# A nanobody on the helices of yeast RAM2

The starting design was a 124-residue nanobody set against a mostly helical surface of RAM2, the alpha subunit of protein farnesyltransferase and geranylgeranyltransferase type 1 from Saccharomyces cerevisiae. Every structure and binding outcome described here was computed rather than measured.

Target sequence: MEEYDYSDVKPLPIETDLQDELCRIMYTEDYKRLMGLARALISLNELSPRALQLTAEIIDVAPAFYTIWNYRFNIVRHMMSESEDTVLYLNKELDWLDEVTLNNPKNYQIWSYRQSLLKLHPSPSFKRELPILKLMIDDDSKNYHVWSYRKWCCLFFSDFQHELAYASDLIETDIYNNSAWTHRMFYWVNAKDVISKVELADELQFIMDKIQLVPQNISPWTYLRGFQELFHDRLQWDSKVVDFATTFIGDVLSLPIGSPEDLPEIESSYALEFLAYHWGADPCTRDNAVKAYSLLAIKYDPIRKNLWHHKINNLN

Starting design: QVQLVESGGGMVQPGGSLRLSCAASGFIFSIYAMSWVRRAPGKGPEWVSTISGSGGSTSYADSVKGRFTISRDNAKNTLYLQMNSLKPEDTALYYCARDLTTLYDSSGSEFDYWGQGTQVTVSS

Backbone model:
Amino acid sequence: MEEYDYSDVKPLPIETDLQDELCRIMYTEDYKRLMGLARALISLNELSPRALQLTAEIIDVAPAFYTIWNYRFNIVRHMMSESEDTVLYLNKELDWLDEVTLNNPKNYQIWSYRQSLLKLHPSPSFKRELPILKLMIDDDSKNYHVWSYRKWCCLFFSDFQHELAYASDLIETDIYNNSAWTHRMFYWVNAKDVISKVELADELQFIMDKIQLVPQNISPWTYLRGFQELFHDRLQWDSKVVDFATTFIGDVLSLPIGSPEDLPEIESSYALEFLAYHWGADPCTRDNAVKAYSLLAIKYDPIRKNLWHHKINNLN
Amino acid sequence: QVQLVESGGGMVQPGGSLRLSCAASGFIFSIYAMSWVRRAPGKGPEWVSTISGSGGSTSYADSVKGRFTISRDNAKNTLYLQMNSLKPEDTALYYCARDLTTLYDSSGSEFDYWGQGTQVTVSS
């Protein structure tokens, strides 16, 4: 750890109002010293190695303090412009930021700062981002900020070549990981101008295989519905997906709607919901949709019965 | 600051053994694949071996398979190369490199940081 001399710097105290006074009462003397030095160096517009180190110390204790991140960015931008090797300078900053990220996994300012560094970087590399992204997703596979940053990287670099396989691997690890399913949809929406018939058929097979493994998993059913809605004009799946979904509900549509006690168990209430939605879109199959929604209301998802009654009313 | 410092080089007779070390600092060592690259006198760089961040996956150039073993100790931030059955053609400056290669990238290795190298000389 480098020790810098600040003896020439007069720390600037915060000027109080009542709200600031209450916050100030809670601060340690060390924190007040760091912030006082930071205010002084900002006012002097000092863009120096000691100022850079000071921002690192403050980020360590107060990582949500936006002003210090902005000051650090200004220091980095200045010092990189004086550096013999701009690429090396910014790569060092990204390596420092990896350490900060590990210690502050929920802090969104880190990811905003990282975007700013990549925009400034003369030769940014998506490949260089992948190790920290993998670490953070392995630690918390549902971390929204990390997933948002990865999506931003795909768009910034115009590079989606690994994203389908990555989403597949995460779904293999945890088939319930909705963030991985959502990222898979992000791929199909953004990666290609034209999706081939073979690719669409392979994707349908992937979806059906995952449903077969765990039929009562909502994520692939929601994904299937979304995929059909987005690519409907290019898909000729209707009979295939209806036949497939029907296998999870047995003969329940052939039975009279009696008491819930008289109805059999089914493998997936989400299959029934999917079929109801599908049949409701076509007047020729509307009666099947009404029955499917009625069965959901009566037995297979009665907690949401008001939703199912609303759906039935809208079909008329 | 990222630093990679190689050590363990020296002069050895053919058939001998050496163990190279690379001390890493300034980055999260355990999340990066690491490689050994060598440069013989008058030649360009030659990839020798790569190890994954976890240490679970290794690969070797054909010229060293069965003789060299790459390993790492993530608790000590150290990369190793055990070199056995050394030959005169193994004489080179050996570099430790941080490797950005991913599982899905078939286009070859990409290295963003290099050490200073350690000299290995195999001669009778």

Residues are numbered sequentially along each chain, not by an antibody scheme.

Two binder loops, CDR1 and CDR3, made most of the contacts. In CDR1, Ile28 lay against the target's Asp98, Glu99 and Leu102, while Ile31 covered a hydrophobic patch formed by the target's Pro131, Ile132 and Leu135. Binder Tyr32 touched Pro131 too and hydrogen-bonded to target Asp98.

CDR3 was more polar. Its Arg98 formed a salt bridge with target Asp95, its Asp105 and Glu110 with target Lys127, and its Asp112 with target Arg128. Binder Tyr104 reached the target's His162, Ala165 and Asp169.

## CDR2 and the middle of CDR3

With Gly53→Trp/Leu103→Tyr, the binder was predicted to bind the target less avidly. Neither original residue had a steady contact. The new tryptophan leaned on target Lys134, whereas the tyrosine found no partner. Replacing a flexible glycine with a bulky ring may have strained CDR2, but the two effects could not be separated. The starting design remained the best so far.

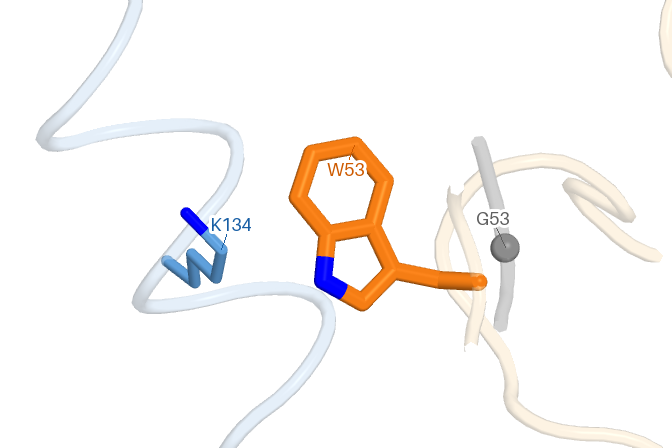
Gly53→Trp beside target Lys134, with the old side chain in gray, the new one in orange and the target residue in blue. Throughout, dashed lines are the polar contacts of just the one model drawn; the discussion ignores those that don't recur across predictions.

## CDR1 and the helices it faces

The binder was next altered by Ile28→Leu/Tyr32→Trp, and its predicted grip tightened. Leu28 kept the same target neighbors as the isoleucine. Trp32 gave up the hydrogen bond to target Asp98 but rested against target Arg128 as well as Pro131. Elsewhere, binder Asp105 lost its packing against target Lys127.

An indole offers a broad face to both proline and arginine, which may have outweighed the lost bond, although neither substitution was tested alone. Both were carried forward in the new best design so far.

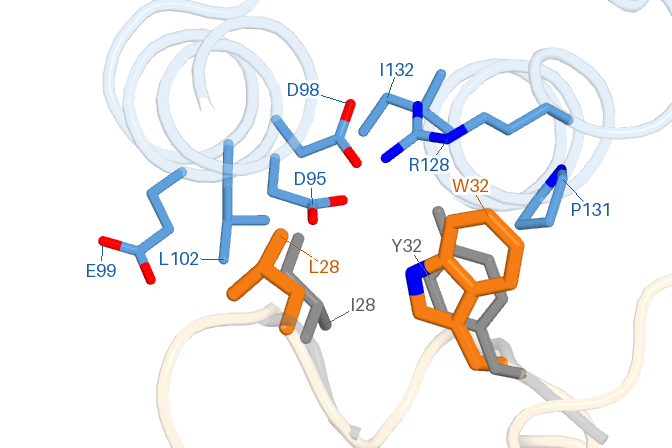
Ile28→Leu/Tyr32→Trp among target residues including Asp98, Glu99, Leu102, Arg128 and Pro131.

Introducing Ser30→Lys left the computed affinity about the same. The serine had no steady partner, and the lysine only grazed target Leu102. Binder Gln1 also picked up contacts with target Lys92, and binder Ile31 with target Asp98, without evident benefit. The substitution was not adopted.

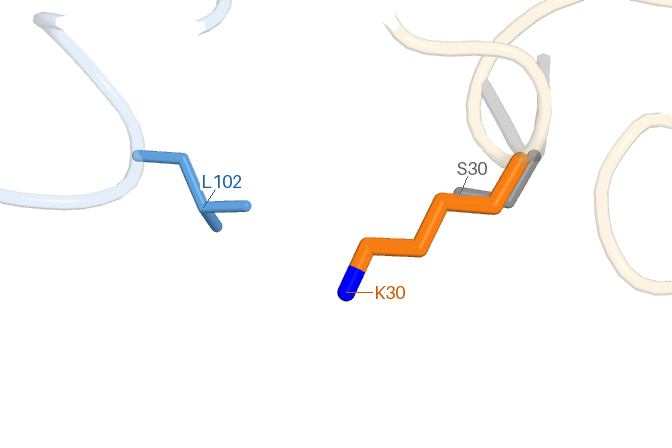
Ser30→Lys next to target Leu102.

Upon Leu28→Phe/Trp32→Tyr/Leu103→Tyr, the complex was predicted to form far less readily than with the best design so far. The binder could no longer be placed reliably, so nothing could be said of its new contacts. Tyr32 had been tolerated in the starting design, and Tyr103 had appeared in a milder setback. Suspicion therefore fell on Phe28, whose rigid ring might not fit where leucine met the target's Asp98, Glu99 and Leu102, though the combination could also have been responsible. The mutant was discarded.

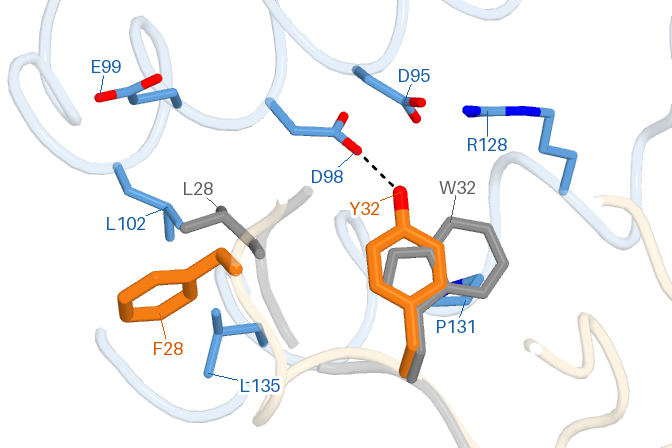
Leu28→Phe and Trp32→Tyr, with target residues including Asp98, Glu99, Leu102, Arg128 and Pro131.

## CDR3 and the rim of the interface

Carrying Ser109→Thr, the binder was expected to attach with about equal firmness. Neither side chain made steady contact, so the extra methyl group apparently had little to act on. Binder Asp112 gained some packing against target Arg128, but the best design so far stayed as it was.

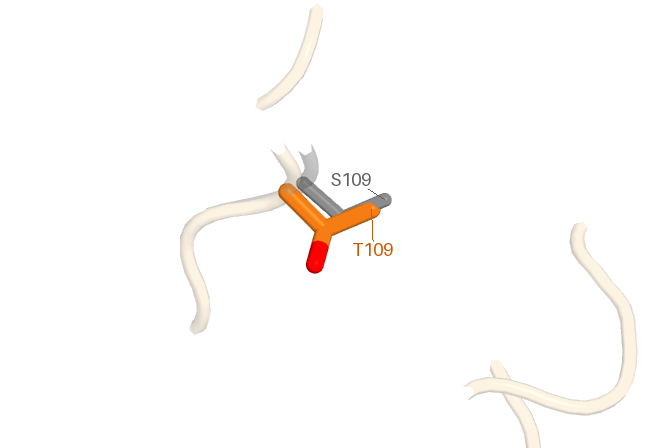
Ser109→Thr, with no target residue near enough to be drawn.

According to the prediction, the Ser54→Glu/Leu103→Lys/Ser109→Thr mutant bound better than the best design so far. Where Leu103 had lacked a partner, Lys103 formed a salt bridge with target Asp169. The neighboring binder residue, Tyr104, settled against target Tyr166 and Asp169. Farther away, binder Ile31 gained contact with target Asp98, and binder Tyr113 lost its hydrogen bond to target Asp95.

Glu54 and Thr109 made no steady contact, and Thr109 alone had been neutral. A long, positive side chain reaching a carboxylate was thus the likeliest explanation, though it was not isolated. All three substitutions were carried forward.

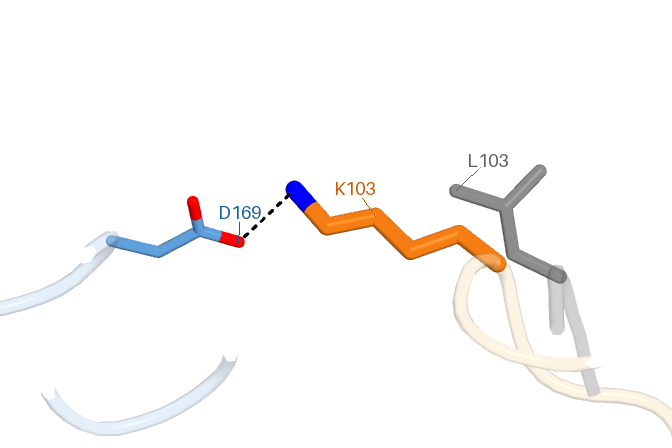
Leu103→Lys beside target Asp169.

With Ser30→Lys/Gly53→Ser/Lys103→Pro, the modelled binder held the target much as before. Pro103 lost the salt bridge to target Asp169, and binder Asp105 lost a hydrogen bond to target His162. In exchange, Lys30 lay against target Leu102, and the backbone of binder Leu28 hydrogen-bonded to target Glu99. Ser53 found no partner, but binder Glu54 paired with target Lys134 while approaching the like-charged target Asp138. Gains and losses may have cancelled, and the mutant was not kept.

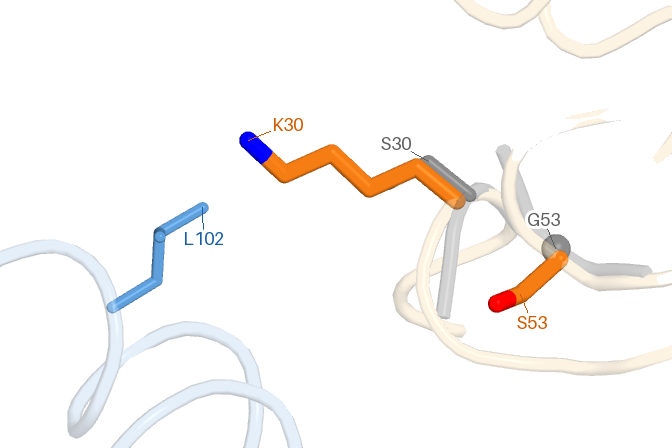
Ser30→Lys and Gly53→Ser, shown with target Leu102.

When the binder was altered by Ser106→Ala, its predicted grip stayed about as it was. Neither residue engaged the target, suggesting that the hydroxyl was dispensable. Binder Phe27 lost its contact with target Asp95 at no apparent cost. The best design so far was unchanged.

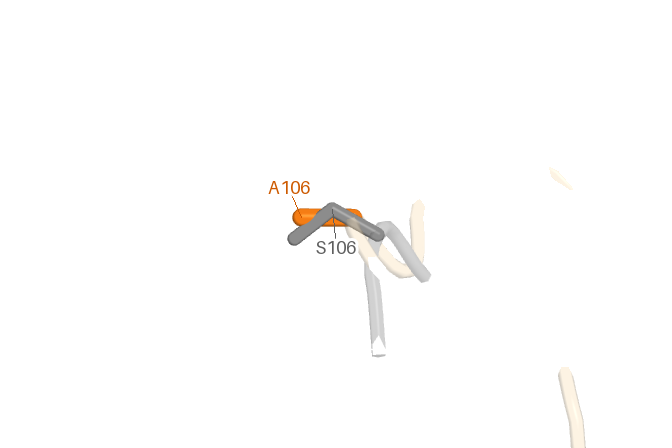
Ser106→Ala, with no target residue close enough to show.

Introducing Ser30→Lys/Ser106→Ala/Ser107→Leu roughly preserved the computed affinity. Lys30 again reached target Leu102, as the hydrocarbon stretch of a lysine can, while binder positions 106 and 107 remained without steady partners. The added contact brought no net advantage, and the mutant was set aside.

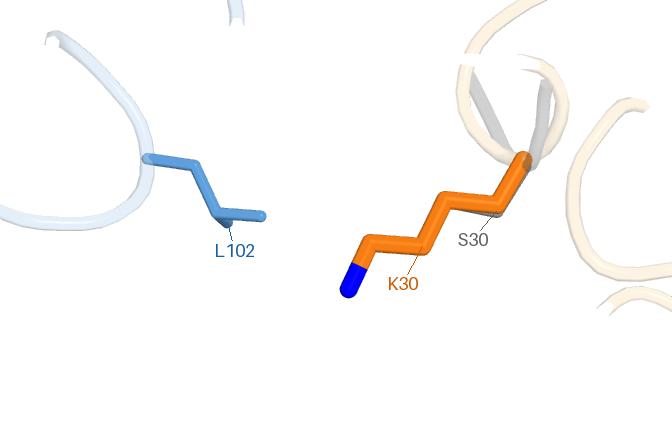
Ser30→Lys alongside target Leu102.

## The loop bases and flanks

Upon Gly26→Lys/Tyr113→His, the complex was predicted to form about as readily. Lys26 merely brushed target Asp95, as the glycine had, and made no salt bridge despite the opposite charges. Tyr113 had been in slight contact with the target's Leu88, Asn91 and Asp95, and histidine lost even that. This edge seemed to contribute little, and neither substitution was kept.

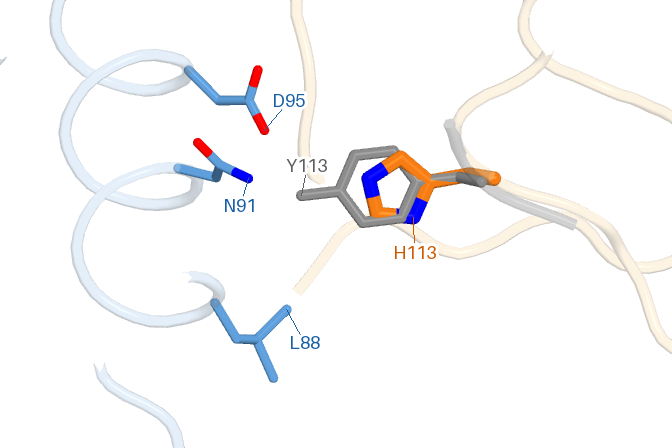
Tyr113→His near target Leu88, Asn91 and Asp95.

Carrying Ser30→Lys/Ser52→Arg/Ser106→Ala, the binder was expected to attach more firmly. The only new contact was that of Lys30 with target Leu102, already seen in neutral mutants. Arg52 and Ala106, like the serines before them, had no steady partner, so the contacts did not explain the gain.

The closest earlier mutant had Leu107 and lacked Arg52. Either the arginine helped indirectly, perhaps through loop shape or longer-range electrostatics, or the leucine had masked a benefit of the other two substitutions. This mutant became the best design so far.

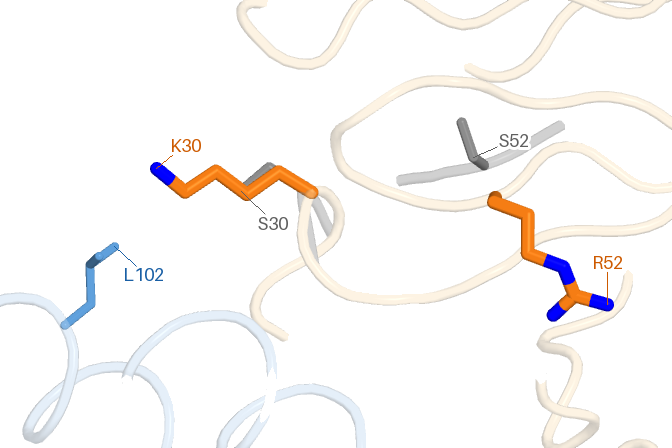
Ser30→Lys and Ser52→Arg, shown with target Leu102.

## Along CDR3

According to the prediction, the Lys103→Pro/Ser107→Leu mutant bound slightly worse than the best design so far. Proline again removed the salt bridge to target Asp169, and Leu107 gained no contact over serine. Together with the earlier neutral mutant containing Pro103, this suggested that the bridge was of modest value and not essential. The mutant was dropped.

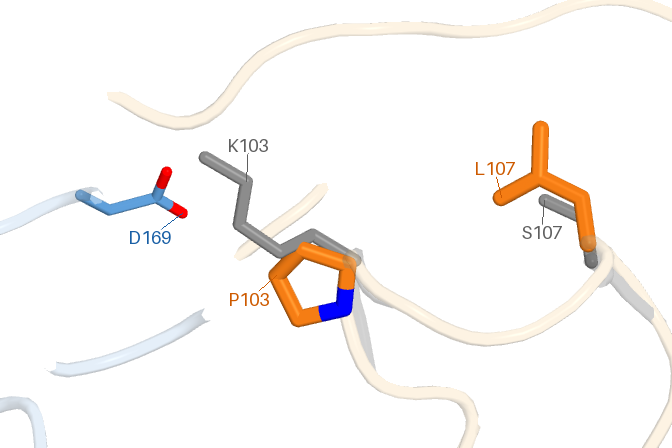
Lys103→Pro/Ser107→Leu, shown with target Asp169.

With Thr101→Ser/Thr102→Phe/Ser107→Leu, the binder was predicted to bind less avidly. Thr102 had only skimmed the target's Leu130 and His162, whereas Phe102 pressed against its Leu130 and Lys134. Binder positions 101 and 107 stayed without steady contacts, while binder Gln1 and Tyr113 gained hydrogen bonds to target Lys92 and Asp95, respectively.

However, binder Leu100 lost its packing against target Arg128, as did binder Tyr104 against target Tyr166 and Asp169. The large ring may have won its own contacts by displacing more useful ones along the loop, although the other substitutions could have shared the blame. None was retained.

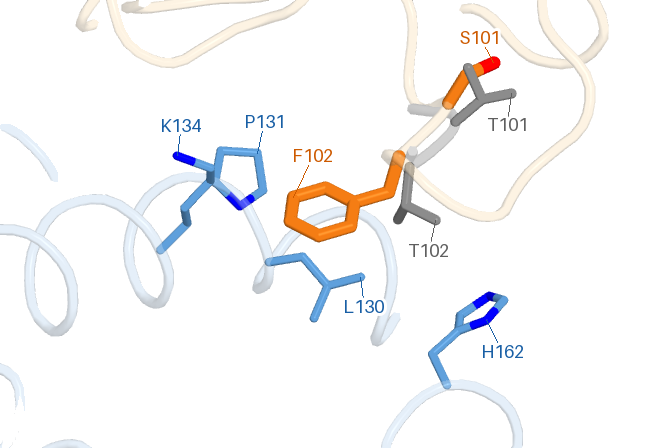
Thr101→Ser and Thr102→Phe near target Leu130, Pro131, Lys134 and His162.

The binder was then altered by Arg98→Trp, and its predicted grip loosened greatly. No dependable placement on the target emerged. Binder Arg98 had formed a salt bridge with target Asp95, despite lying near the positive target Arg128. Because this substitution stood alone, the loss could be assigned to it. The cause was probably the missing charge, the bulk of an indole at the base of CDR3, or both. The arginine was kept.

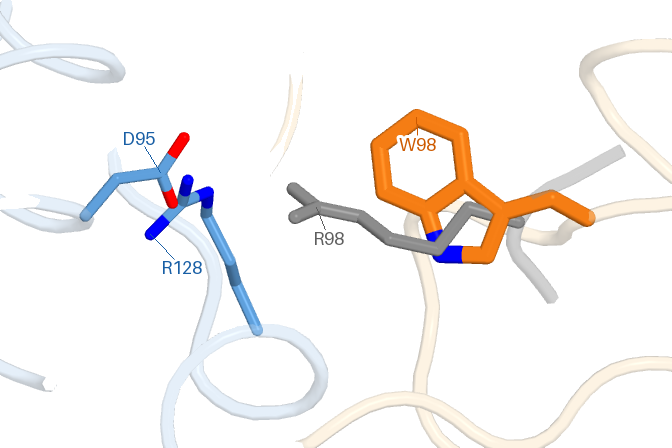
Arg98→Trp in the binder, with target Asp95 and Arg128.

## The whole interface

The best design overall carried Ile28→Leu/Ser30→Lys/Tyr32→Trp/Ser52→Arg/Ser54→Glu/Leu103→Lys/Ser106→Ala/Ser109→Thr. It was predicted to bind far better than the starting design, and its interface was modelled with confidence.

Final design: QVQLVESGGGMVQPGGSLRLSCAASGFLFKIWAMSWVRRAPGKGPEWVSTIRGEGGSTSYADSVKGRFTISRDNAKNTLYLQMNSLKPEDTALYYCARDLTTKYDASGTEFDYWGQGTQVTVSS

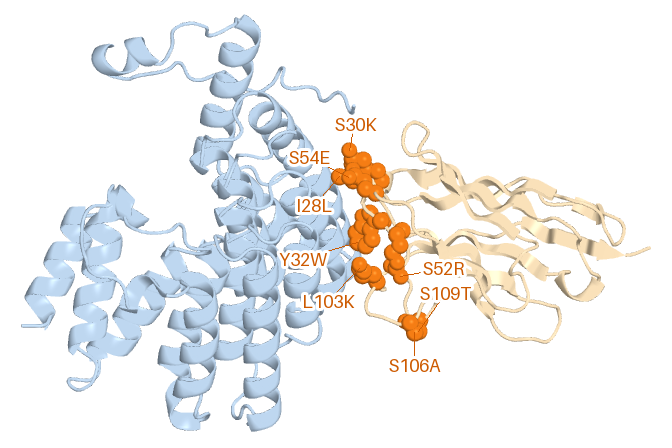
The final complex, with the target in pale blue, the binder in pale orange and the side chains that differ from the start as orange spheres.

In CDR1, the predictions favored nonpolar side chains of fitting size: leucine at 28 against the target's Asp98, Glu99 and Leu102, isoleucine at 31 on its Pro131, Ile132 and Leu135, and tryptophan at 32 across its Arg128 and Pro131. Binder Phe27 and Lys30 bordered this patch, on target Asp95 and Leu102 respectively.

In CDR3, they favored complementary charges: arginine at 98 for target Asp95, acidic residues at 105 and 110 for target Lys127 and, less strongly, lysine at 103 for target Asp169. Binder Leu100 added packing against target Arg128, and binder Tyr104 against the target's His162, Ala165, Tyr166 and Asp169. Binder positions 27, 31, 100, 104, 105 and 110 were never varied, so their roles were inferred from contacts alone.

The predictions weighed most clearly against replacing binder Arg98 with tryptophan. They also disfavored every combination that put a new aromatic ring at binder position 28, 53, 102 or 103, even when the ring gained a contact of its own.